# Fitting an antibody to the charged and oily face of a DUF1508 protein

Charged and oily side chains ask different things of a binding partner. Charges need compensation when they leave water, while hydrocarbon needs a snug cover. The site considered here, on a DUF1508 domain-containing protein from Chryseobacterium, mixes the two: lysines and arginines lie among tyrosines and aliphatic residues, across both strands and loops.

The target sequence: MAKYIIRKSFDGKYWWVLIAPNGDNLLTSDAYTSKEGCLNGVQTSKESLKDSNFKMLMTARKYEPYFTQIADNYQILARSEIYPAAYARDAATDTVKNYAADAVIEDLS

The starting antibody Fv, with its heavy and light variable domains: VH: EVKLLESGGGLVQPGGSLKLSCAASGFTSTFGWMNWVRQAPGKGLEWIGEIELEGSEINYTPSLKDKFIISRDNAKNTLYLQMIKVRSEDTALYYCVRYDLQVQSFSSWGQGTLVTVSA VL: QAVVTQESALTTSPGETVTLTCRSSTGAVTEDHYANWVQEKPDHLFTGLIGGTDFRIPGVPARFSGSLIGDKAALTITGAQTEDEAIYFCALPTREADVFGGGTKLTVL

In silico complex, binder last:
Amino acid sequence: MAKYIIRKSFDGKYWWVLIAPNGDNLLTSDAYTSKEGCLNGVQTSKESLKDSNFKMLMTARKYEPYFTQIADNYQILARSEIYPAAYARDAATDTVKNYAADAVIEDLS
Amino acid sequence: EVKLLESGGGLVQPGGSLKLSCAASGFTSTFGWMNWVRQAPGKGLEWIGEIELEGSEINYTPSLKDKFIISRDNAKNTLYLQMIKVRSEDTALYYCVRYDLQVQSFSSWGQGTLVTVSA
Amino acid sequence: QAVVTQESALTTSPGETVTLTCRSSTGAVTEDHYANWVQEKPDHLFTGLIGGTDFRIPGVPARFSGSLIGDKAALTITGAQTEDEAIYFCALPTREADVFGGGTKLTVL
Repeated sequence: MAKYIIRKSFDGKYWWVLIAPNGDNLLTSDAYTSKEGCLNGVQTSKESLKDSNFKMLMTARKYEPYFTQIADNYQILARSEIYPAAYARDAATDTVKNYAADAVIEDLS
Repeated sequence: EVKLLESGGGLVQPGGSLKLSCAASGFTSTFGWMNWVRQAPGKGLEWIGEIELEGSEINYTPSLKDKFIISRDNAKNTLYLQMIKVRSEDTALYYCVRYDLQVQSFSSWGQGTLVTVSA
Repeated sequence: QAVVTQESALTTSPGETVTLTCRSSTGAVTEDHYANWVQEKPDHLFTGLIGGTDFRIPGVPARFSGSLIGDKAALTITGAQTEDEAIYFCALPTREADVFGGGTKLTVL
């Protein structure tokens, strides 16, 4: 079962991560000033699962694949890990699409 | 909201050195880059270099590599630019800039700190 | 070293659509260049507008859009306003550095 984990940083900001069923980190969010905002971000992430909600990207210097999730209003939601190859990045995107809607929320904040 | 505040600029003699600081707040991502960019009077923008937020990789414009040292104090969320053996052409406003890997963008700019190299 | 070339100056009128372009000396600008556009207003106030070729940074007015037109990156202002009078820089990466263009001074009369 995939899960969203809510965490709180030392400076009082909140963020979430999406963890795959195999334990891999799929997405890490930006910071939120409130837990309510962070939980709303999780809900938006669960609703942003079309192809148009994902950007397939490469780092400039080392040309390493990653992706981001964006909302329908083009708000930036989260960034993936760096992958060793484009096929691994693409597979991770499919995992998000397949598991995020039904992922449980674990509040560790 | 990301906030960037440069400091440490001022008057310096040719051949001297100077260390600039950038206090950063409002982001928690361990991925992305902080950058130094400068603008000499009446000129355009010159990218100096970048440091990965975790501090594992640092890159410089090749012609500037021996003139600057970029570093970061993760505990203080502070970025530094050490200037070495400054010359008059190093007179400029120096900007700290966040590069957001989520959309490959120079998303947040500081107000700049002025370095004046005067004989 | 790559040279990034922009129009030196353009003039438009309120309500008009204007397009600024950004060319690389090394070849066609592609989606993998992730072209950036930055606005400079007096006194030396820099604001990021577009990243990733076409992504509007949150908070930037909807009249600003980024694209590829032929071999160049483009910034389009649809319905220019008097406050859009500014200098606009594009930035393109190389394997070694990011390179800014010389900037386009946009006058809105």

Residues are numbered sequentially along each chain, not by an antibody numbering scheme, and antibody residues are labelled heavy or light. All structures and effects on binding were computed, and none was measured. At each step, a script made swaps in the template, meaning the best design so far, and the result was compared with that template.

## 1. Light Asp98Gln

Light Asp98Gln was predicted to bind worse. In the starting design, this CDR-L3 aspartate formed a salt bridge with target Arg61, and the variant yielded no reliable pose. Glutamine can hydrogen-bond but carries no charge, so it was probably a poorer partner for the arginine. The starting design remained the template.

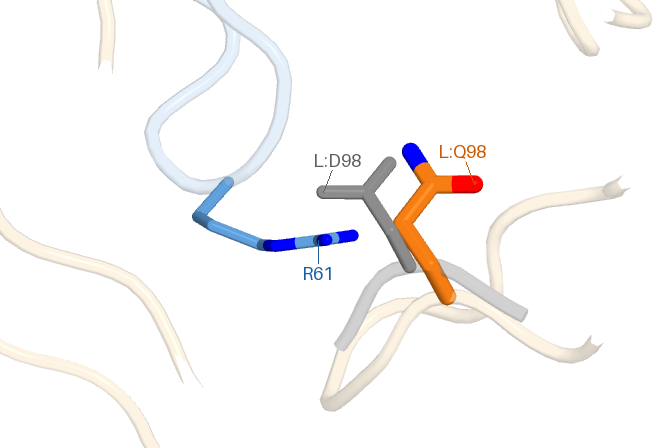
Light Asp98Gln beside target Arg61, with the old side chain in gray, the new one in orange and the target's residues in blue. Each close-up shows one of several predicted models, with close polar atoms joined by dashes; the text follows the consensus of the predictions, so the two can differ.

## 2. Heavy Glu50Pro

Heavy Glu50Pro brought a large predicted loss. This CDR-H2 glutamate also made a salt bridge with target Arg61, and again the variant could not be placed with confidence. Proline removes the charge and restricts the backbone, and either effect could have been responsible. Glutamate stayed.

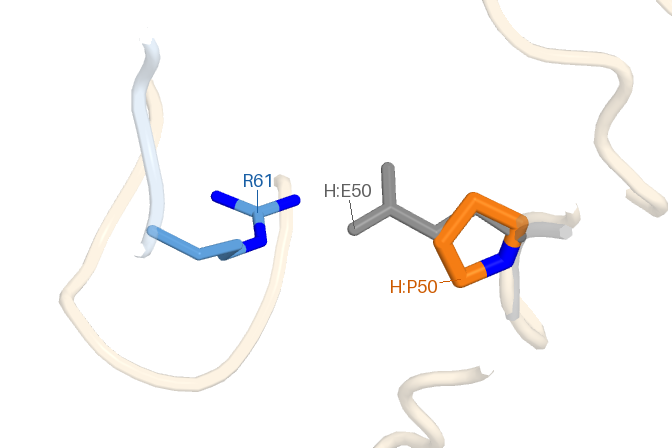
Heavy Glu50Pro near target Arg61, with the variant laid onto the earlier design's pose.

## 3. Heavy Glu52Asp

With heavy Glu52Asp, predicted binding was far stronger. Neither residue at this CDR-H2 position made steady contact with the target. Elsewhere, heavy Thr28 traded its packing against target Ala31 for a hydrogen bond between their backbones. The shorter acid may have acted indirectly on the neighboring loops, but the contacts do not explain so large an effect. This variant became the template.

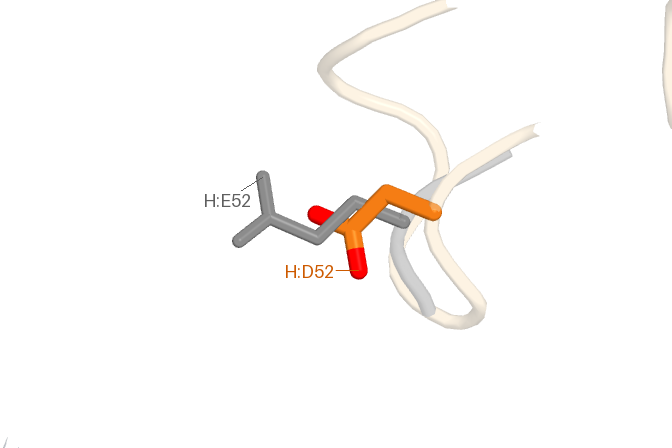
Heavy Glu52Asp, with no target residue close enough to be drawn.

## 4. Heavy Glu50Asp

Heavy Glu50Asp was predicted to diminish binding sharply. Aspartate kept the salt bridge with target Arg61, but the pose moved. Heavy Trp47 now packed against that arginine and light Tyr34 went from target Leu57 to Ala60, while heavy Thr28 lost its backbone bond and heavy Val103 left target Ile76.

Aspartate is a methylene shorter than glutamate, so holding the bridge may have pulled the rest of the interface out of register. Together with the proline result, this suggested that the position needed both charge and reach. The swap was dropped.

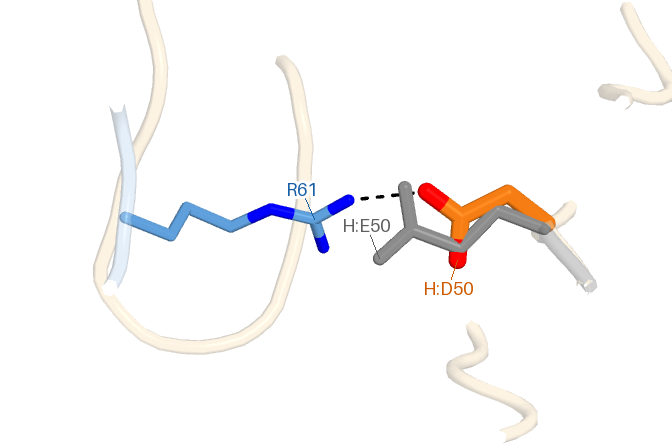
Heavy Glu50Asp and target Arg61, with the old binder laid onto the new pose.

## 5. Heavy Phe27Trp

Predicted binding was much weaker with heavy Phe27Trp. The CDR-H1 phenylalanine had only grazed target Lys13, and the tryptophan variant had no dependable pose. So faint a contact hardly explains the result, though the larger ring may have disturbed the loop's own packing. The template was unchanged.

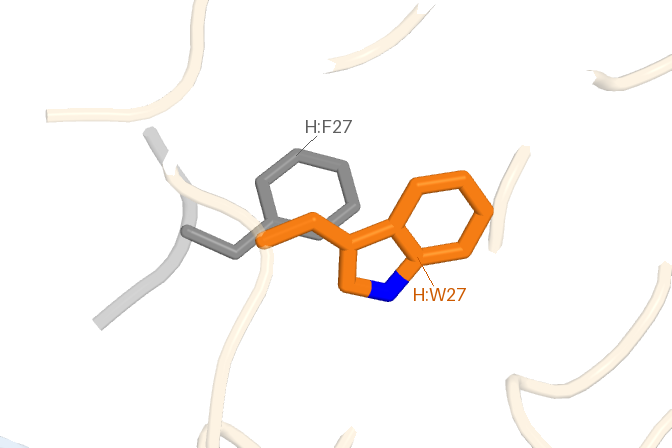
Heavy Phe27Trp, laid onto the earlier design's pose, with no target residue close enough to be drawn.

## 6. Light Tyr34Glu

Light Tyr34Glu gave a predicted loss. The CDR-L1 tyrosine had rested on target Leu57 and hydrogen-bonded to the backbone of target Met58, whereas glutamate held no lasting contact. As the pose shifted, heavy Thr30 and Phe31 met target Asp30, but heavy Phe31 and Leu101 lost contacts with target Tyr66. A ring with a polar tip seemed better suited than a carboxylate to this oily stretch with exposed backbone. Tyrosine was retained.

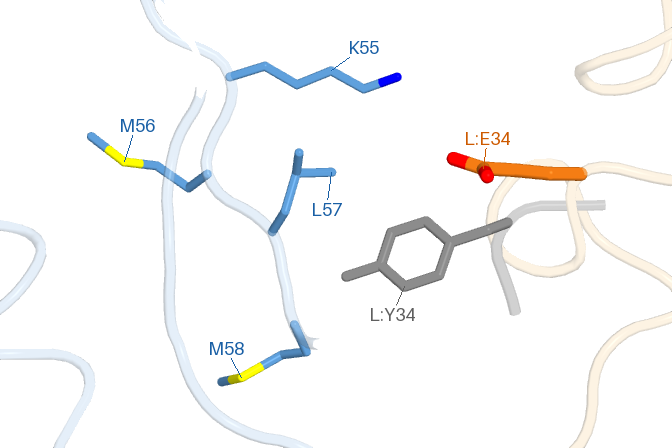
Light Tyr34Glu beside target Lys55, Met56, Leu57 and Met58.

## 7. Heavy Ser29Tyr

Heavy Ser29Tyr was predicted to bind far worse. The CDR-H1 serine had just brushed target Asp30. Tyrosine packed against target Ala31, but in a displaced pose that lacked the heavy Thr28 backbone bond, heavy Phe31's contact with target Tyr66 and heavy Val103's with target Ile76. Making room for the ring apparently cost more than its new contact returned, and serine stayed.

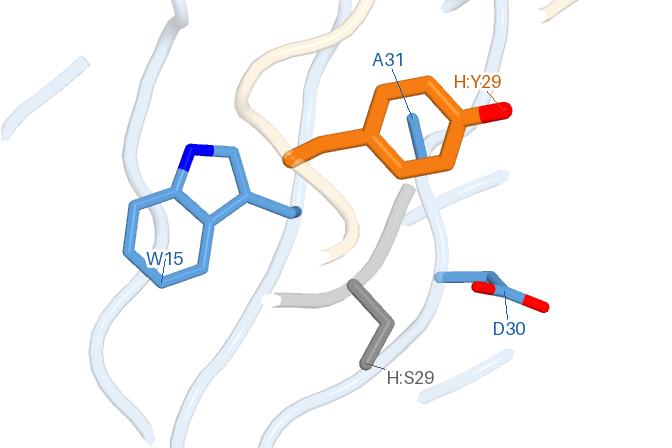
Heavy Ser29Tyr near target Trp15, Asp30 and Ala31, with the old binder laid onto the new pose.

## 8. Heavy Phe31Tyr

A large predicted loss followed heavy Phe31Tyr. In the template, this CDR-H1 ring lay against target Tyr66, Arg79 and Ile82. With a hydroxyl added, no trustworthy pose emerged. The extra group may have crowded its neighbors or been buried without a hydrogen-bonding partner. The swap was not kept.

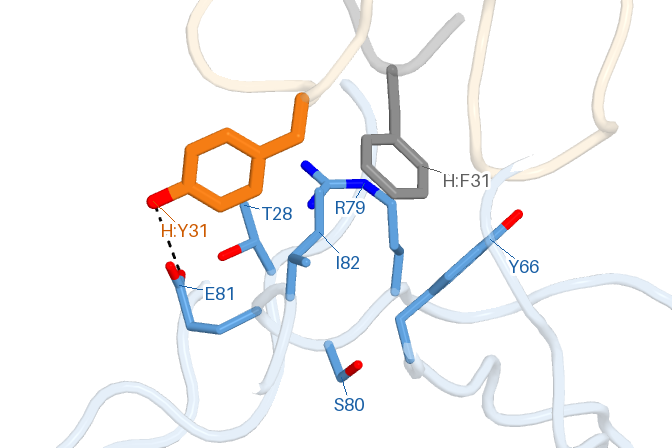
Heavy Phe31Tyr among target residues including Tyr66, Arg79 and Ile82.

## 9. Heavy Ser29Thr

For heavy Ser29Thr, predicted binding was much weaker. Threonine gave up serine's glancing contact with target Asp30. Heavy Thr28 also lost its backbone bond to target Ala31, and heavy Gln102 its hydrogen bond to target Asp30. Both larger residues tried here had now cost the Thr28 bond, suggesting that the loop's shape tolerated little extra bulk. The template kept its serine.

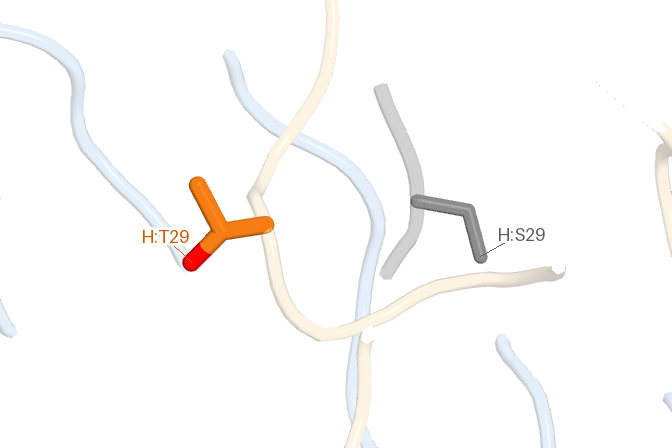
Heavy Ser29Thr, with the old binder laid onto the new pose and no target residue close enough to be drawn.

## 10. Heavy Phe31Met

Heavy Phe31Met was predicted to diminish binding greatly. Methionine still reached target Arg79 and Ile82, but not Tyr66. Heavy Gln104 gained packing on target Leu57 while losing its bond to the Met58 backbone, and light Arg95 left target Tyr63. Since neither a flexible hydrophobe nor tyrosine could stand in, the spot seemed to call for a flat, wholly nonpolar ring. Phenylalanine remained.

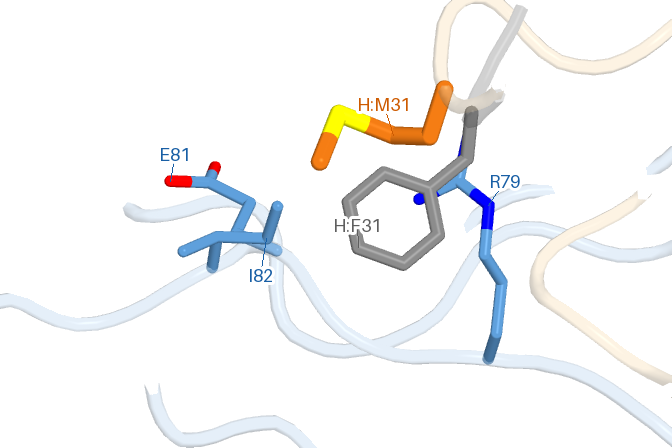
Heavy Phe31Met near target Arg79, Glu81 and Ile82, with the old binder laid onto the new pose.

## 11. Heavy Leu101Asn

The heavy Leu101Asn variant was predicted to bind worse. This CDR-H3 leucine had both packed against target Tyr66 and hydrogen-bonded to it through its own backbone. Asparagine preserved the bond but lost the packing, presumably because a small polar amide covers an aromatic ring less well. Leucine was kept.

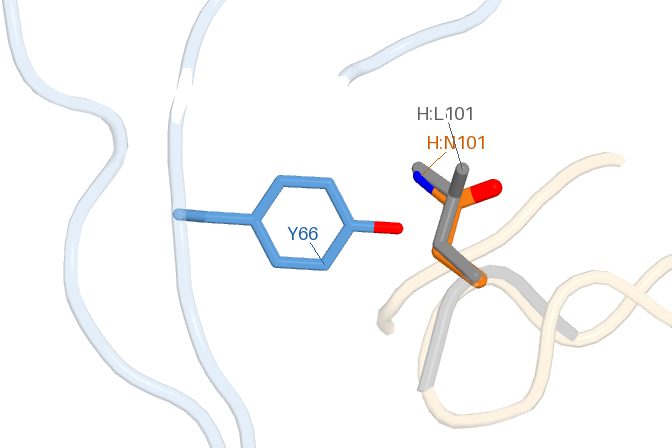
Heavy Leu101Asn beside target Tyr66.

## 12. Light Phe55Arg

Light Phe55Arg produced a large predicted loss. The CDR-L2 phenylalanine had lightly touched target Tyr74 and Ile76, while arginine put a positive charge near target Lys55. The pose changed, and heavy Thr28, Phe31 and Gln102 lost contacts with target Ala31, Tyr66 and Asp30, respectively. Repulsion between like charges was a plausible cause, and the swap was discarded.

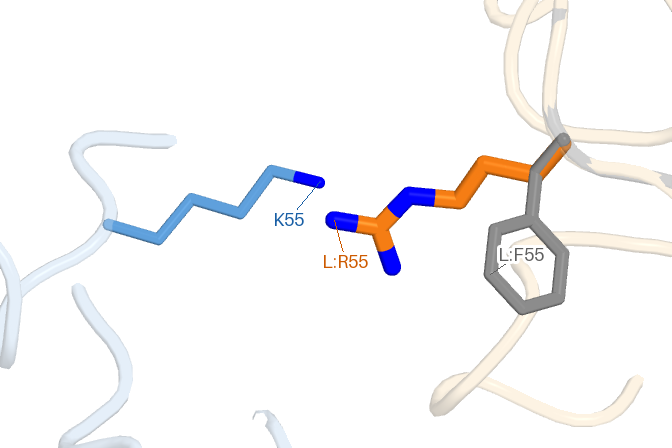
Light Phe55Arg near target Lys55, with the old binder laid onto the new pose.

## 13. Light Glu96Trp

Predicted binding was weaker with light Glu96Trp. Both residues at this CDR-L3 position only skimmed target Arg61, but the variant lost the packing of neighboring light Arg95 on target Tyr63. The bulky ring may have unsettled the loop, and removing an acid near the arginine may also have mattered. The template stood.

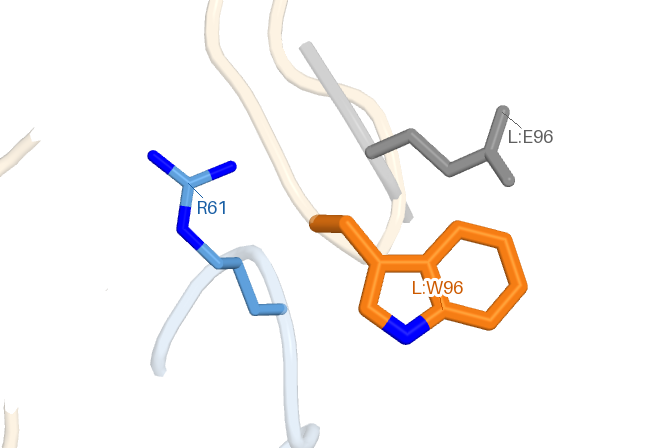
Light Glu96Trp beside target Arg61.

## 14. Heavy Gln102Phe + light Asp32Ile

Heavy Gln102Phe + light Asp32Ile was predicted to boost binding. In CDR-H3, glutamine had hydrogen-bonded to target Asp30 and packed on target Thr68 and Ile76. Phenylalanine gave up that bond but lay against target Asp30, Thr68, Ile76, Ala78 and Arg79, and its backbone hydrogen-bonded to Thr68. Light position 32, in CDR-L1, had no steady target contact before or after. Elsewhere, light Arg95 gained a bond to the backbone of target Arg61.

A broad ring plausibly suited this largely nonpolar patch, but neither swap was tested alone, so the credit could not be assigned. Both entered the template.

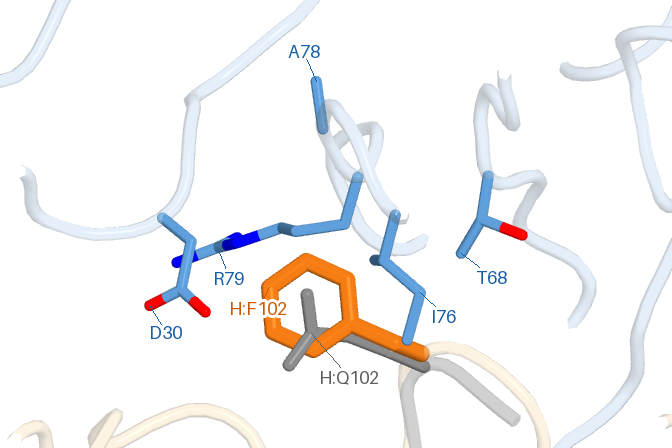
Heavy Gln102Phe among target Asp30, Thr68, Ile76, Ala78 and Arg79.

## 15. Heavy Ser56Thr

Heavy Ser56Thr left predicted binding about the same. Neither side chain at this CDR-H2 position engaged the target steadily, so the added methyl group probably had little to help or hinder. The template retained serine.

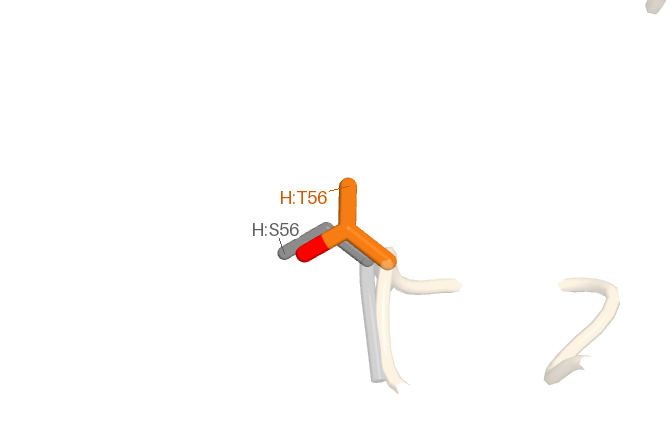
Heavy Ser56Thr, with no target residue close enough to be drawn.

## 16. Heavy Gln104Met

Heavy Gln104Met was predicted to bind much worse. The CDR-H3 glutamine had hydrogen-bonded to target Tyr66 and the backbone of target Met58. Methionine, similar in size but lacking the amide, only packed against target Leu57. That oily contact apparently could not compensate for the lost bonds, and glutamine stayed.

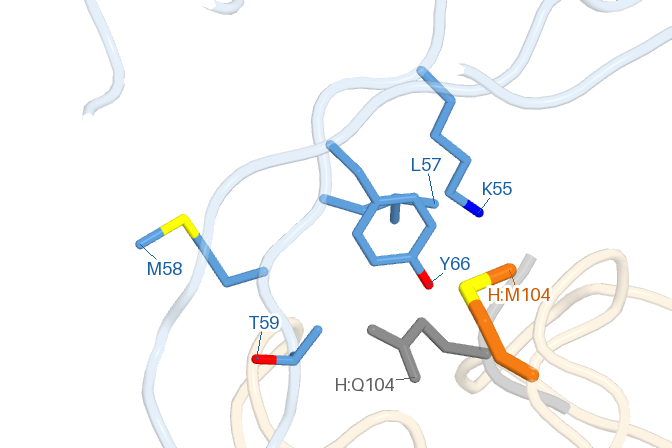
Heavy Gln104Met among target Lys55, Leu57, Met58, Thr59 and Tyr66.

## 17. Heavy Phe102Tyr

Heavy Phe102Tyr gave a predicted gain. Tyrosine kept the backbone bond to target Thr68 and the packing on target Thr68, Ile76, Ala78 and Arg79. It no longer packed on target Asp30, and light Phe55 lost contact with target Ile76. The hydroxyl may have suited the patch's polar rim, but no new hydrogen bond appeared, so the contacts left the gain unexplained. This variant became the template.

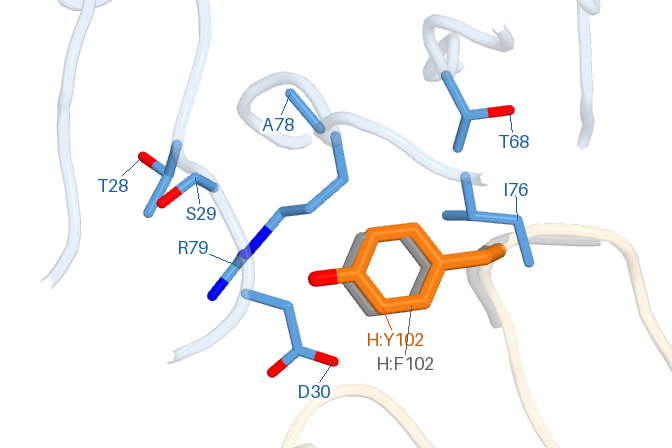
Heavy Phe102Tyr with nearby target residues including Asp30, Thr68, Ile76, Ala78 and Arg79.

## What this target wants from a binder

The best design came from step 17 and carried heavy Glu52Asp + heavy Gln102Tyr + light Asp32Ile. It was predicted to bind far better than the starting antibody, with a confidently modelled interface.

Its sequence: VH: EVKLLESGGGLVQPGGSLKLSCAASGFTSTFGWMNWVRQAPGKGLEWIGEIDLEGSEINYTPSLKDKFIISRDNAKNTLYLQMIKVRSEDTALYYCVRYDLYVQSFSSWGQGTLVTVSA VL: QAVVTQESALTTSPGETVTLTCRSSTGAVTEIHYANWVQEKPDHLFTGLIGGTDFRIPGVPARFSGSLIGDKAALTITGAQTEDEAIYFCALPTREADVFGGGTKLTVL

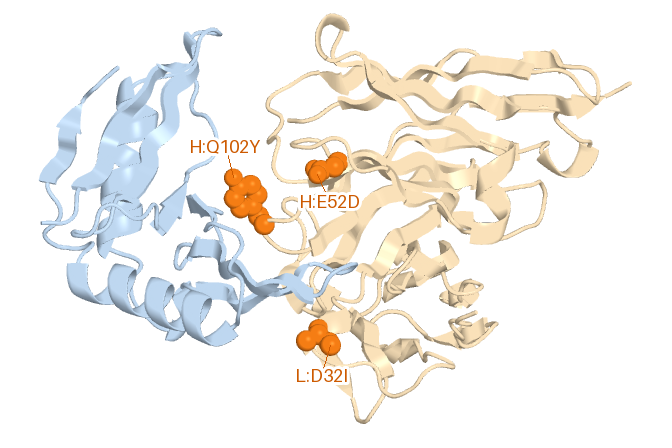
The whole final complex, with the target in pale blue, the binder in pale orange and the side chains that differ from the start as orange spheres.

The predictions favored acids facing the target's basic residues. Target Arg61 was held by light Asp98 and heavy Glu50, where glutamate's length seemed important, and by the backbone of light Thr94 and Ala97. Heavy Glu54 and Glu57 paired with target Arg79 and Lys62, though neither was varied.

For packing, they favored tyrosine at heavy 102 over target Thr68, Ile76, Ala78 and Arg79, phenylalanine at heavy 31 against target Tyr66 and Arg79, and leucine over asparagine at heavy 101. Along the strand bearing target Leu57 and Met58, they favored side chains able to hydrogen-bond to its backbone: light Tyr34 and heavy Gln104. They also preferred aspartate at heavy 52, despite its lack of steady contact.

The predictions argued against removing or shortening the acids that held target Arg61, placing a positive charge near target Lys55, and adding bulk at heavy 27, heavy 29 or light 96. Even conservative swaps depended on their surroundings: phenylalanine to tyrosine brought a predicted gain at heavy 102 and a large predicted loss at heavy 31.